Notes on a Two-Helix Minibinder for a START-like Domain

The natural place to begin is a tryptophan: a broad aromatic surface on a strand of the target, with acidic residues for neighbors. The target was a START-like domain-containing protein from Flavobacteriales, and the binder was a 63-residue minibinder. Everything said here about structure and binding was computed; none of it was measured in a laboratory.

Target sequence: MHTDKIKYELEFVIHASPQLLYQYISSPSGLSGWYADNVNVQGDIYTFIWDEAEEKAKLLRKKMDELVKFRWLHVEDDSYFEMRIVVDEITKDVSLIITDFADDEIEMQESKMLWNNQIAELKHVLGSI
Starting binder sequence: NREGLSPAQKARLDDLEIKLIQTKRNMRFAKAMIKKTGDEKYVKLYNKKLAKAIRLIEQIEAI

This is the structural model for those sequences.
Amino acid sequence: MHTDKIKYELEFVIHASPQLLYQYISSPSGLSGWYADNVNVQGDIYTFIWDEAEEKAKLLRKKMDELVKFRWLHVEDDSYFEMRIVVDEITKDVSLIITDFADDEIEMQESKMLWNNQIAELKHVLGSI
Amino acid sequence: NREGLSPAQKARLDDLEIKLIQTKRNMRFAKAMIKKTGDEKYVKLYNKKLAKAIRLIEQIEAI
Repeated sequence: MHTDKIKYELEFVIHASPQLLYQYISSPSGLSGWYADNVNVQGDIYTFIWDEAEEKAKLLRKKMDELVKFRWLHVEDDSYFEMRIVVDEITKDVSLIITDFADDEIEMQESKMLWNNQIAELKHVLGSI
Repeated sequence: NREGLSPAQKARLDDLEIKLIQTKRNMRFAKAMIKKTGDEKYVKLYNKKLAKAIRLIEQIEAI
């Protein structure tokens, strides 16, 4: 039950093919370029490493070139985070949509700022390829 | 550590743990920006999230 949390979305236009973007949001090597210092995957369990700290998440759903959805391990709540790729049918612009949760409006605005920074890093990494 | 908890206690624990995980992630994002930019606003944000994480841990341990 998410009565104490705010669900929010962010949308970013990414200048990369859906296939390349999917590699960077789904694979250990791709995620290690912008999301975490290192990422290991075994089955459907992702281990995200920042400095020496680990956080494990379960991949709840994936769809090739379209989305990945995660739930942090040891939590039985319905909350998650999701990265979804959408292609505009007319312009062919590729967008990355982030779905996440925050405790309140202040936390949401702070989280949005931090996501903007991480997506800027993703764009930088994709632009240097 | 979930054994012996009432349904209400389990729901409270789940809520606190989700908040803690999200707070930790935001601490790590802020720390990355400290390393990248050195901007004091990210140092302040990191410390704010650290204080929240400590308070959440204390609440979890009290269950």

That tryptophan is the target's W50. In the starting model, R25 and R28 on the binder's first helix lay against it, while the binder's K31 paired with the target's D51 close by. The second helix faced a target helix, where L45 rested on E110 and L114, and K48, K49 and K52 met the acidic residues E107 and E110. In each round, swaps were made to the best design so far, called the reference.

Round 1. The swaps were Y42F and K52R, both on the binder's second helix. The pair was predicted to associate with the target more readily than the reference, by a plain margin. Y42 had hydrogen-bonded to the target's N117; F42 lost that bond and made only slight contact with M113 and N117. R52 kept the salt bridges to D103 and E107 that K52 had made, as expected when one positive charge replaces another. The contacts do not show where the gain came from, and the two swaps were not separated. Both were carried forward.

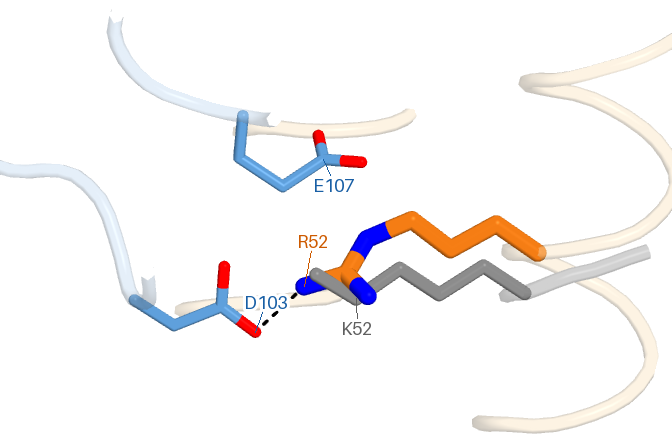
Close-up of K52R beside the target's D103 and E107, with the old side chain in gray, the new one in orange and the target's residues in blue. Here and below, any dashes link polar atoms that lie close in one sampled model; only those that persist from model to model count as bonds in the text.

Round 2. The swaps were A30V, K31R and A32L, three neighbors on the first helix. Their predicted effect on affinity was strongly detrimental, and the reference stayed as it was. Before the swaps, K31 had a salt bridge to the target's D51, while A30 and A32 only grazed L114 and Q118. Afterward the model could not place the binder with confidence, so there were no new contacts to compare. Added bulk at 30 and 32 may have crowded the helix, but the round cannot say which swap did the harm.

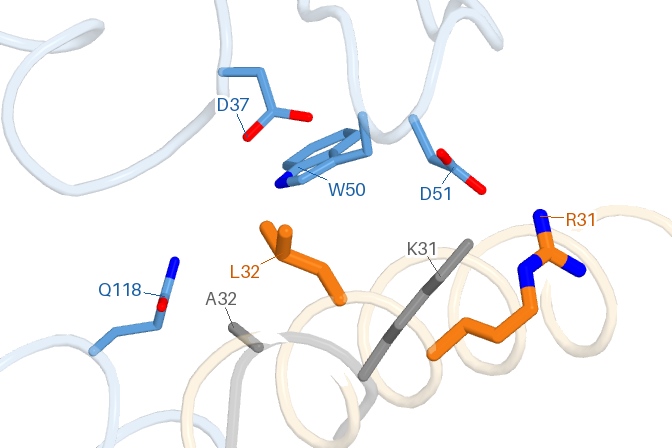
Close-up of A32L and K31R near the target's D37, W50, D51 and Q118.

Round 3. The single swap was F29Q, in the middle of the first helix. Binding to the target was predicted to improve by a large margin. F29 had rested on the target's Y35, L114, W115 and Q118; Q29 touched W50 and L114 instead. The whole binder shifted slightly, which brought I18 onto E76 and I21 onto H74. A polar side chain may suit this mixed, partly charged surface better than a large aromatic one, though the shift makes it hard to assign the gain to one contact. Q29 joined the reference.

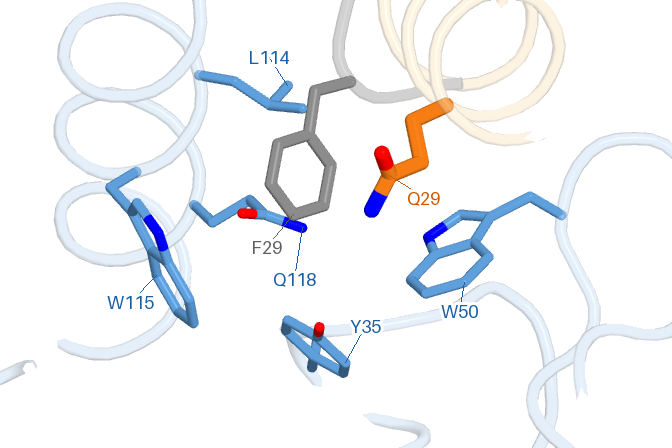
Close-up of F29Q among the target's Y35, W50, L114, W115 and Q118.

Round 4. The swaps were R25L and K35Y on the first helix and R52H on the second. The variant's predicted grip on the target loosened plainly, and the reference was kept. L25 still lay against W50, E55 and W72, as R25 had. Y35, however, lost the salt bridge K35 had made with the target's D51, and H52 lost the one R52 had made with E107. Fewer positive charges facing an acidic surface is a likely reason, but the three swaps cannot be told apart.

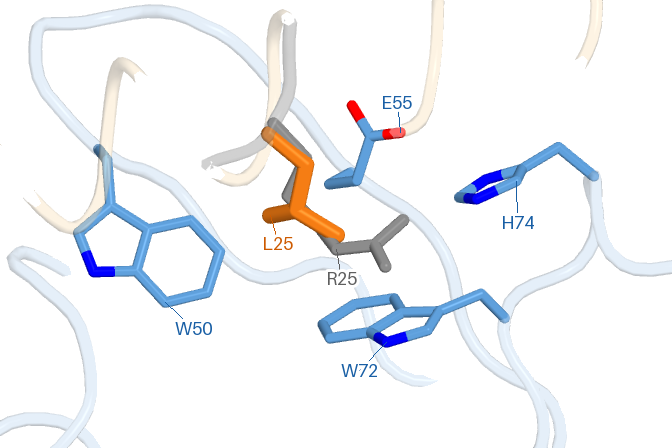
Close-up of R25L beside the target's W50, E55, W72 and H74.

Round 5. The swaps were I18L and M33N, near opposite ends of the first helix. The double variant was predicted to associate far less readily than the reference, which was retained. L18 kept I18's contact with the target's H74 but lost the one with E76. N33 exchanged M33's packing on N117 for a hydrogen bond to the same residue. Elsewhere, the binder's K41 lost its own hydrogen bond to N117. These changes look too small to explain so large a drop, and neither swap can be blamed alone.

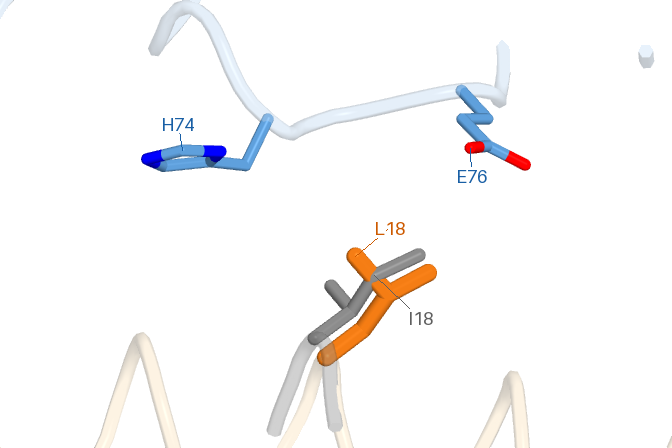
Close-up of I18L near the target's H74 and E76.

Round 6. The swaps were M33N again, now with K41M at the start of the second helix. The predicted effect on affinity was detrimental, to a plain degree, and neither swap was kept. N33 once more hydrogen-bonded to the target's N117. M41 still rested on M113, as K41 had, but could not replace K41's hydrogen bond to N117. That lost polar contact may have mattered, though this round alone does not separate it from the change at 33.

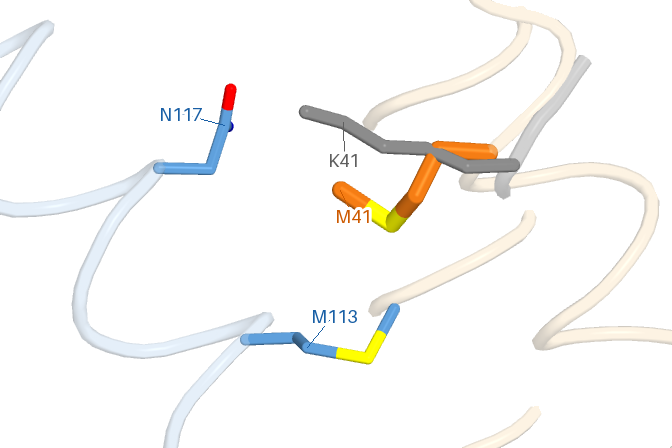
Close-up of K41M beside the target's M113 and N117.

Round 7. The swap was K41M alone. Binding was again predicted to be plainly reduced, and K41 stayed in the reference. The contact with the target's M113 survived, while the hydrogen bond to N117 disappeared. With nothing else altered, this round ties the loss to position 41. Methionine can supply greasy contact but not the polar one, which is the likeliest reason.

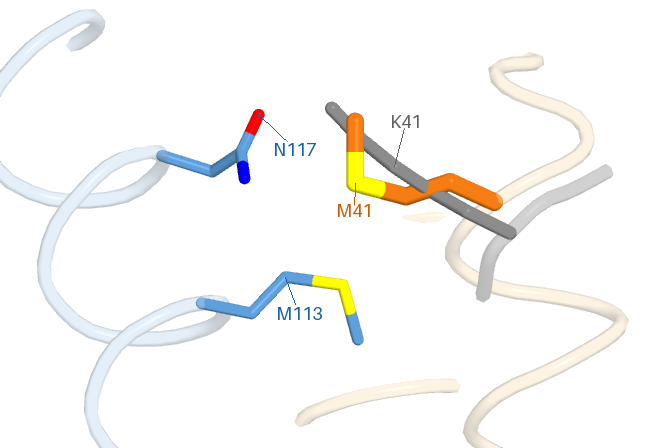
Close-up of the single swap K41M, with the target's M113 and N117.

Round 8. The swaps were A32R and M33N on the first helix and K48S on the second. The variant's predicted grip on the target tightened, by a plain margin. A32 had only touched W50, whereas R32 formed salt bridges with the target's D37 and E121. N33 both hydrogen-bonded to N117 and packed against it, and S48 hydrogen-bonded to E110, which K48 had merely grazed. The binder's R25 also gained a salt bridge to E55, while K35 lost its own to D51. The new positive charge between two acids is a plausible source of the gain, but the swaps were tested only together. All three entered the reference, so M33N, present in two weaker variants, was not harmful in every setting.

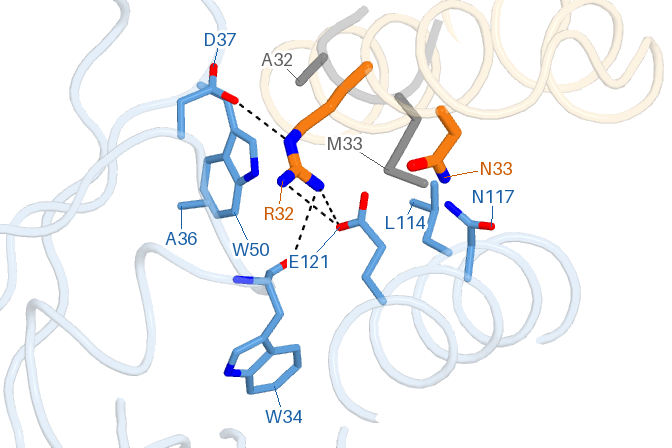
Close-up of A32R and M33N among the target's W34, A36, D37, W50, L114, N117 and E121.

Round 9. The swaps were R25A, K31S and N33L, all on the first helix. This variant was predicted to associate far less readily than the reference, which did not change. R25 had covered the target's W50 and W72 and paired with E55; K31 had paired with D51; N33 had hydrogen-bonded to N117. The new model gave no reliable placement, so the fate of each contact is unknown. Removing two positive charges from an acidic surface probably contributed.

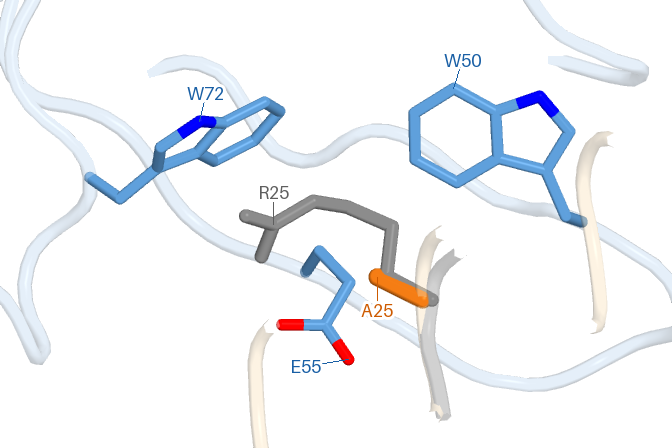
Close-up of R25A beside the target's W50, E55 and W72.

Round 10. The swaps were R28M and K36R, again on the first helix. Their predicted effect on affinity was strongly detrimental, and both were dropped. M28 still lay on the target's W50, D51 and A53, but R28's salt bridge to E55 was gone. R36 only grazed E121, where K36 had packed closely. The missing charge at 28 is a reasonable suspect, though the change at 36 came with it.

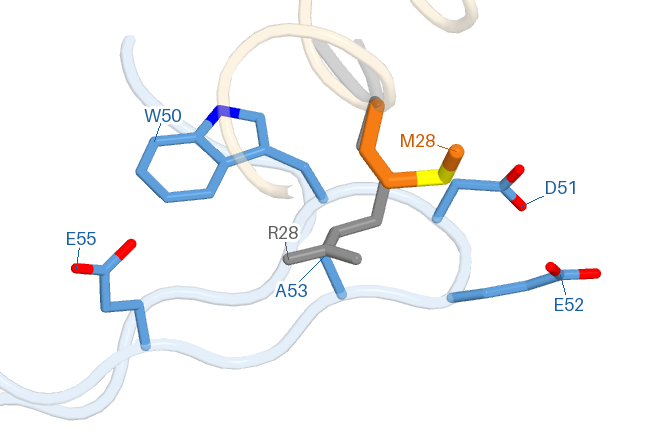
Close-up of R28M with the target's W50, D51, E52, A53 and E55.

Round 11. The swaps were K19N and K31L on the first helix and F42Y on the second, the last restoring the starting residue. Binding was predicted to fall by a large margin, and the reference held. N19 barely reached the target's D103, and L31 lost the salt bridge to D51. Y42 moved from N117 to M113. The binder also shifted, pulling R28 away from W50 and D51. Two lost positive charges fit the result, but the three swaps remain entangled.

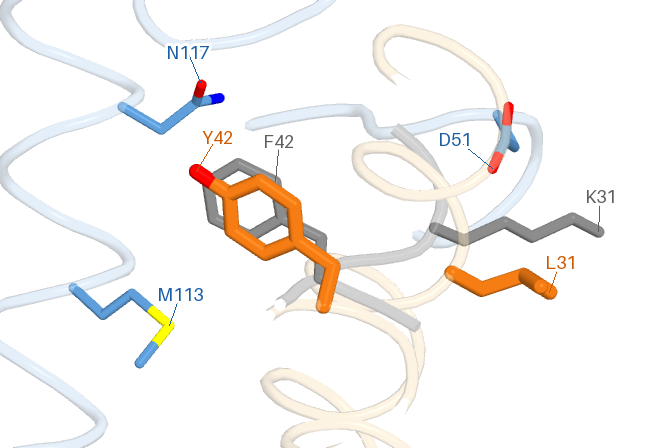
Close-up of F42Y and K31L near the target's D51, M113 and N117.

Round 12. The swap was K49R alone, on the second helix. The variant's predicted grip loosened greatly, and K49 was kept. K49 had formed salt bridges with both E107 and E110 of the target; R49 kept only the one with E110. The binder's R52 also lost its packing on E107. Since the charge was unchanged, charge alone was evidently not enough here, and arginine's larger head group may have fitted less well.

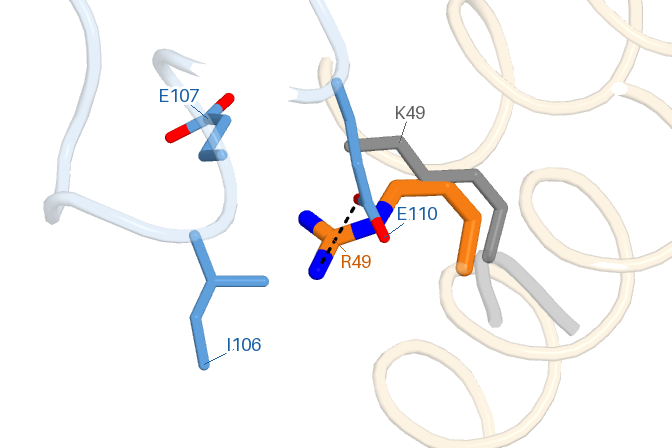
Close-up of K49R beside the target's I106, E107 and E110.

Round 13. The swaps were R28Q on the first helix and F42L on the second. The pair was predicted to associate less readily than the reference, by a plain margin, and was not adopted. Q28 still touched W50 and A53, and its side chain hydrogen-bonded to the backbone of the target's E52, but R28's salt bridge to E55 was lost. L42 touched both M113 and N117. An uncharged side chain at 28 cannot pair with E55, which may explain the drop, although F42L was not tested separately.

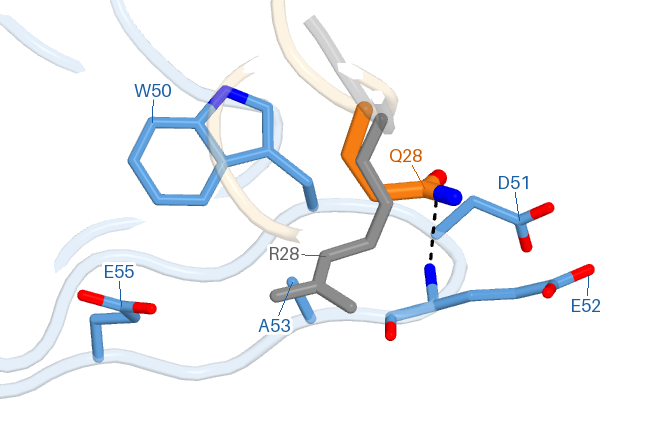
Close-up of R28Q with the target's W50, D51, E52, A53 and E55.

Round 14. The swap was L45Y, on the second helix. The predicted effect on affinity was strongly detrimental, so L45 remained. L45 had rested on the target's E110 and L114. With tyrosine there, the model no longer placed the binder confidently. The larger, more polar ring may not have fitted where leucine had.

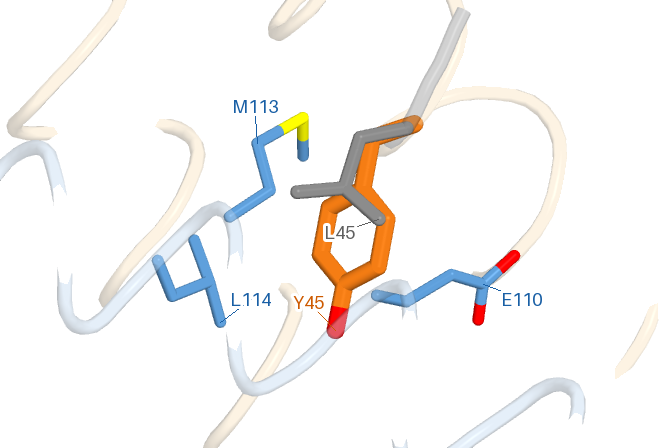
Close-up of L45Y near the target's E110, M113 and L114.

Round 15. The swap was L45K, at the same position. Binding was again predicted to be greatly reduced, and the reference stood. K45 made no lasting contact with the target, and the binder settled in a different place. A charged side chain is a poor stand-in for leucine against the greasy L114, even with the acidic E110 nearby.

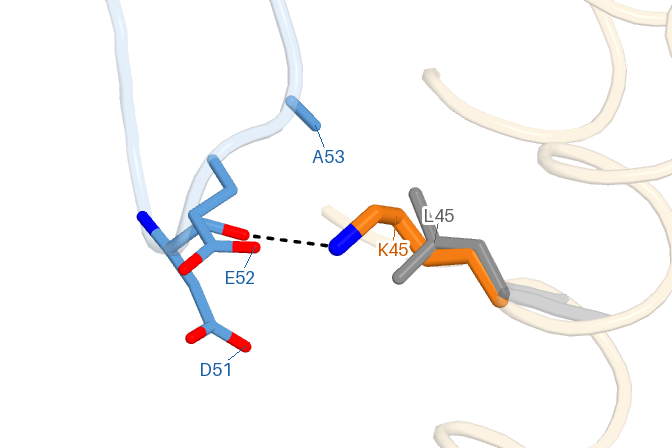
Close-up of L45K, with the old binder laid onto the new pose, near the target's D51, E52 and A53.

Round 16. The swaps were K19N and Q29L on the first helix and F42E on the second. The variant's predicted grip loosened greatly, and none of the three was kept. N19 lost K19's contact with the target's D103, and E42 lost F42's contact with N117. L29 still touched W50 but traded L114 for E55. Adding a negative charge while removing a positive one suits an acidic surface badly, though the share owed to each swap is unknown.

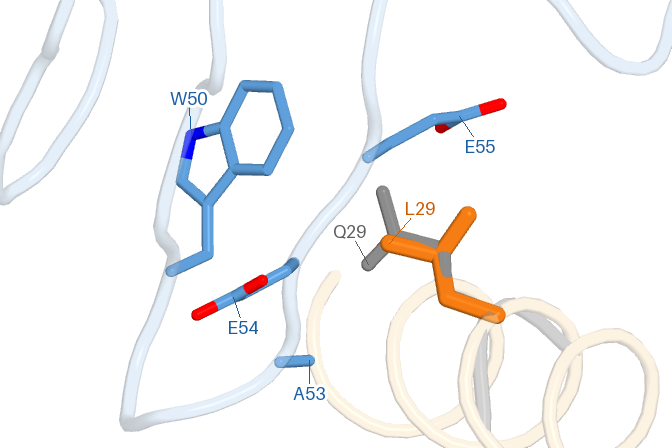
Close-up of Q29L, with the old binder laid onto the new pose, near the target's W50, A53, E54 and E55.

The overall best was therefore the design from round 8. It differed from the start by F29Q, A32R, M33N, Y42F, K48S and K52R, and was predicted to bind far better.

Final binder sequence: NREGLSPAQKARLDDLEIKLIQTKRNMRQAKRNIKKTGDEKFVKLYNSKLARAIRLIEQIEAI

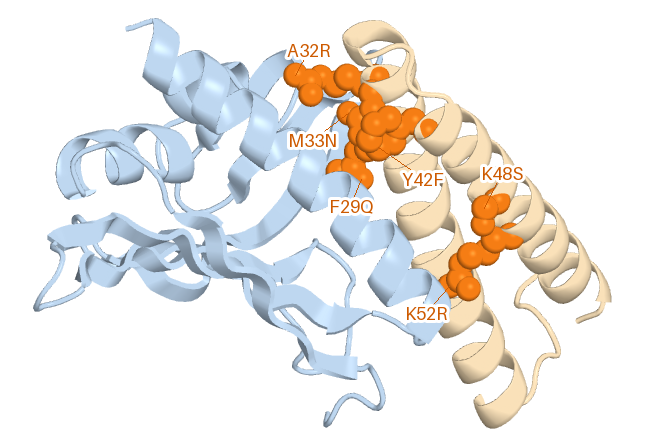
The whole final complex, with the target in pale blue, the binder in pale orange and the side chains that differ from the start as orange spheres.

What does this target want from a binder? The predictions favor positive charge along the first helix: R25 and R28 over W50 and E55, K31 facing D51, and R32 between D37 and E121. Uncharged swaps at 25, 28 and 31 all lost, though always in company. K19, near D103, follows the same pattern with the same doubt. Position 29 favored polar glutamine over phenylalanine, the clearest single gain.

On the second helix, the firmest advice comes from swaps tested alone. The predictions favor leucine at 45, against L114 and E110, and lysine at 41 and 49; even arginine was a poor substitute at 49. Arginine at 52, asparagine at 33, serine at 48 and phenylalanine at 42 all belong to the best design, but their separate contributions remain unknown. What the predictions disfavor is stripping positive charge from the acidic contacts, placing tyrosine or lysine at 45, and assuming that any two side chains of like charge are interchangeable.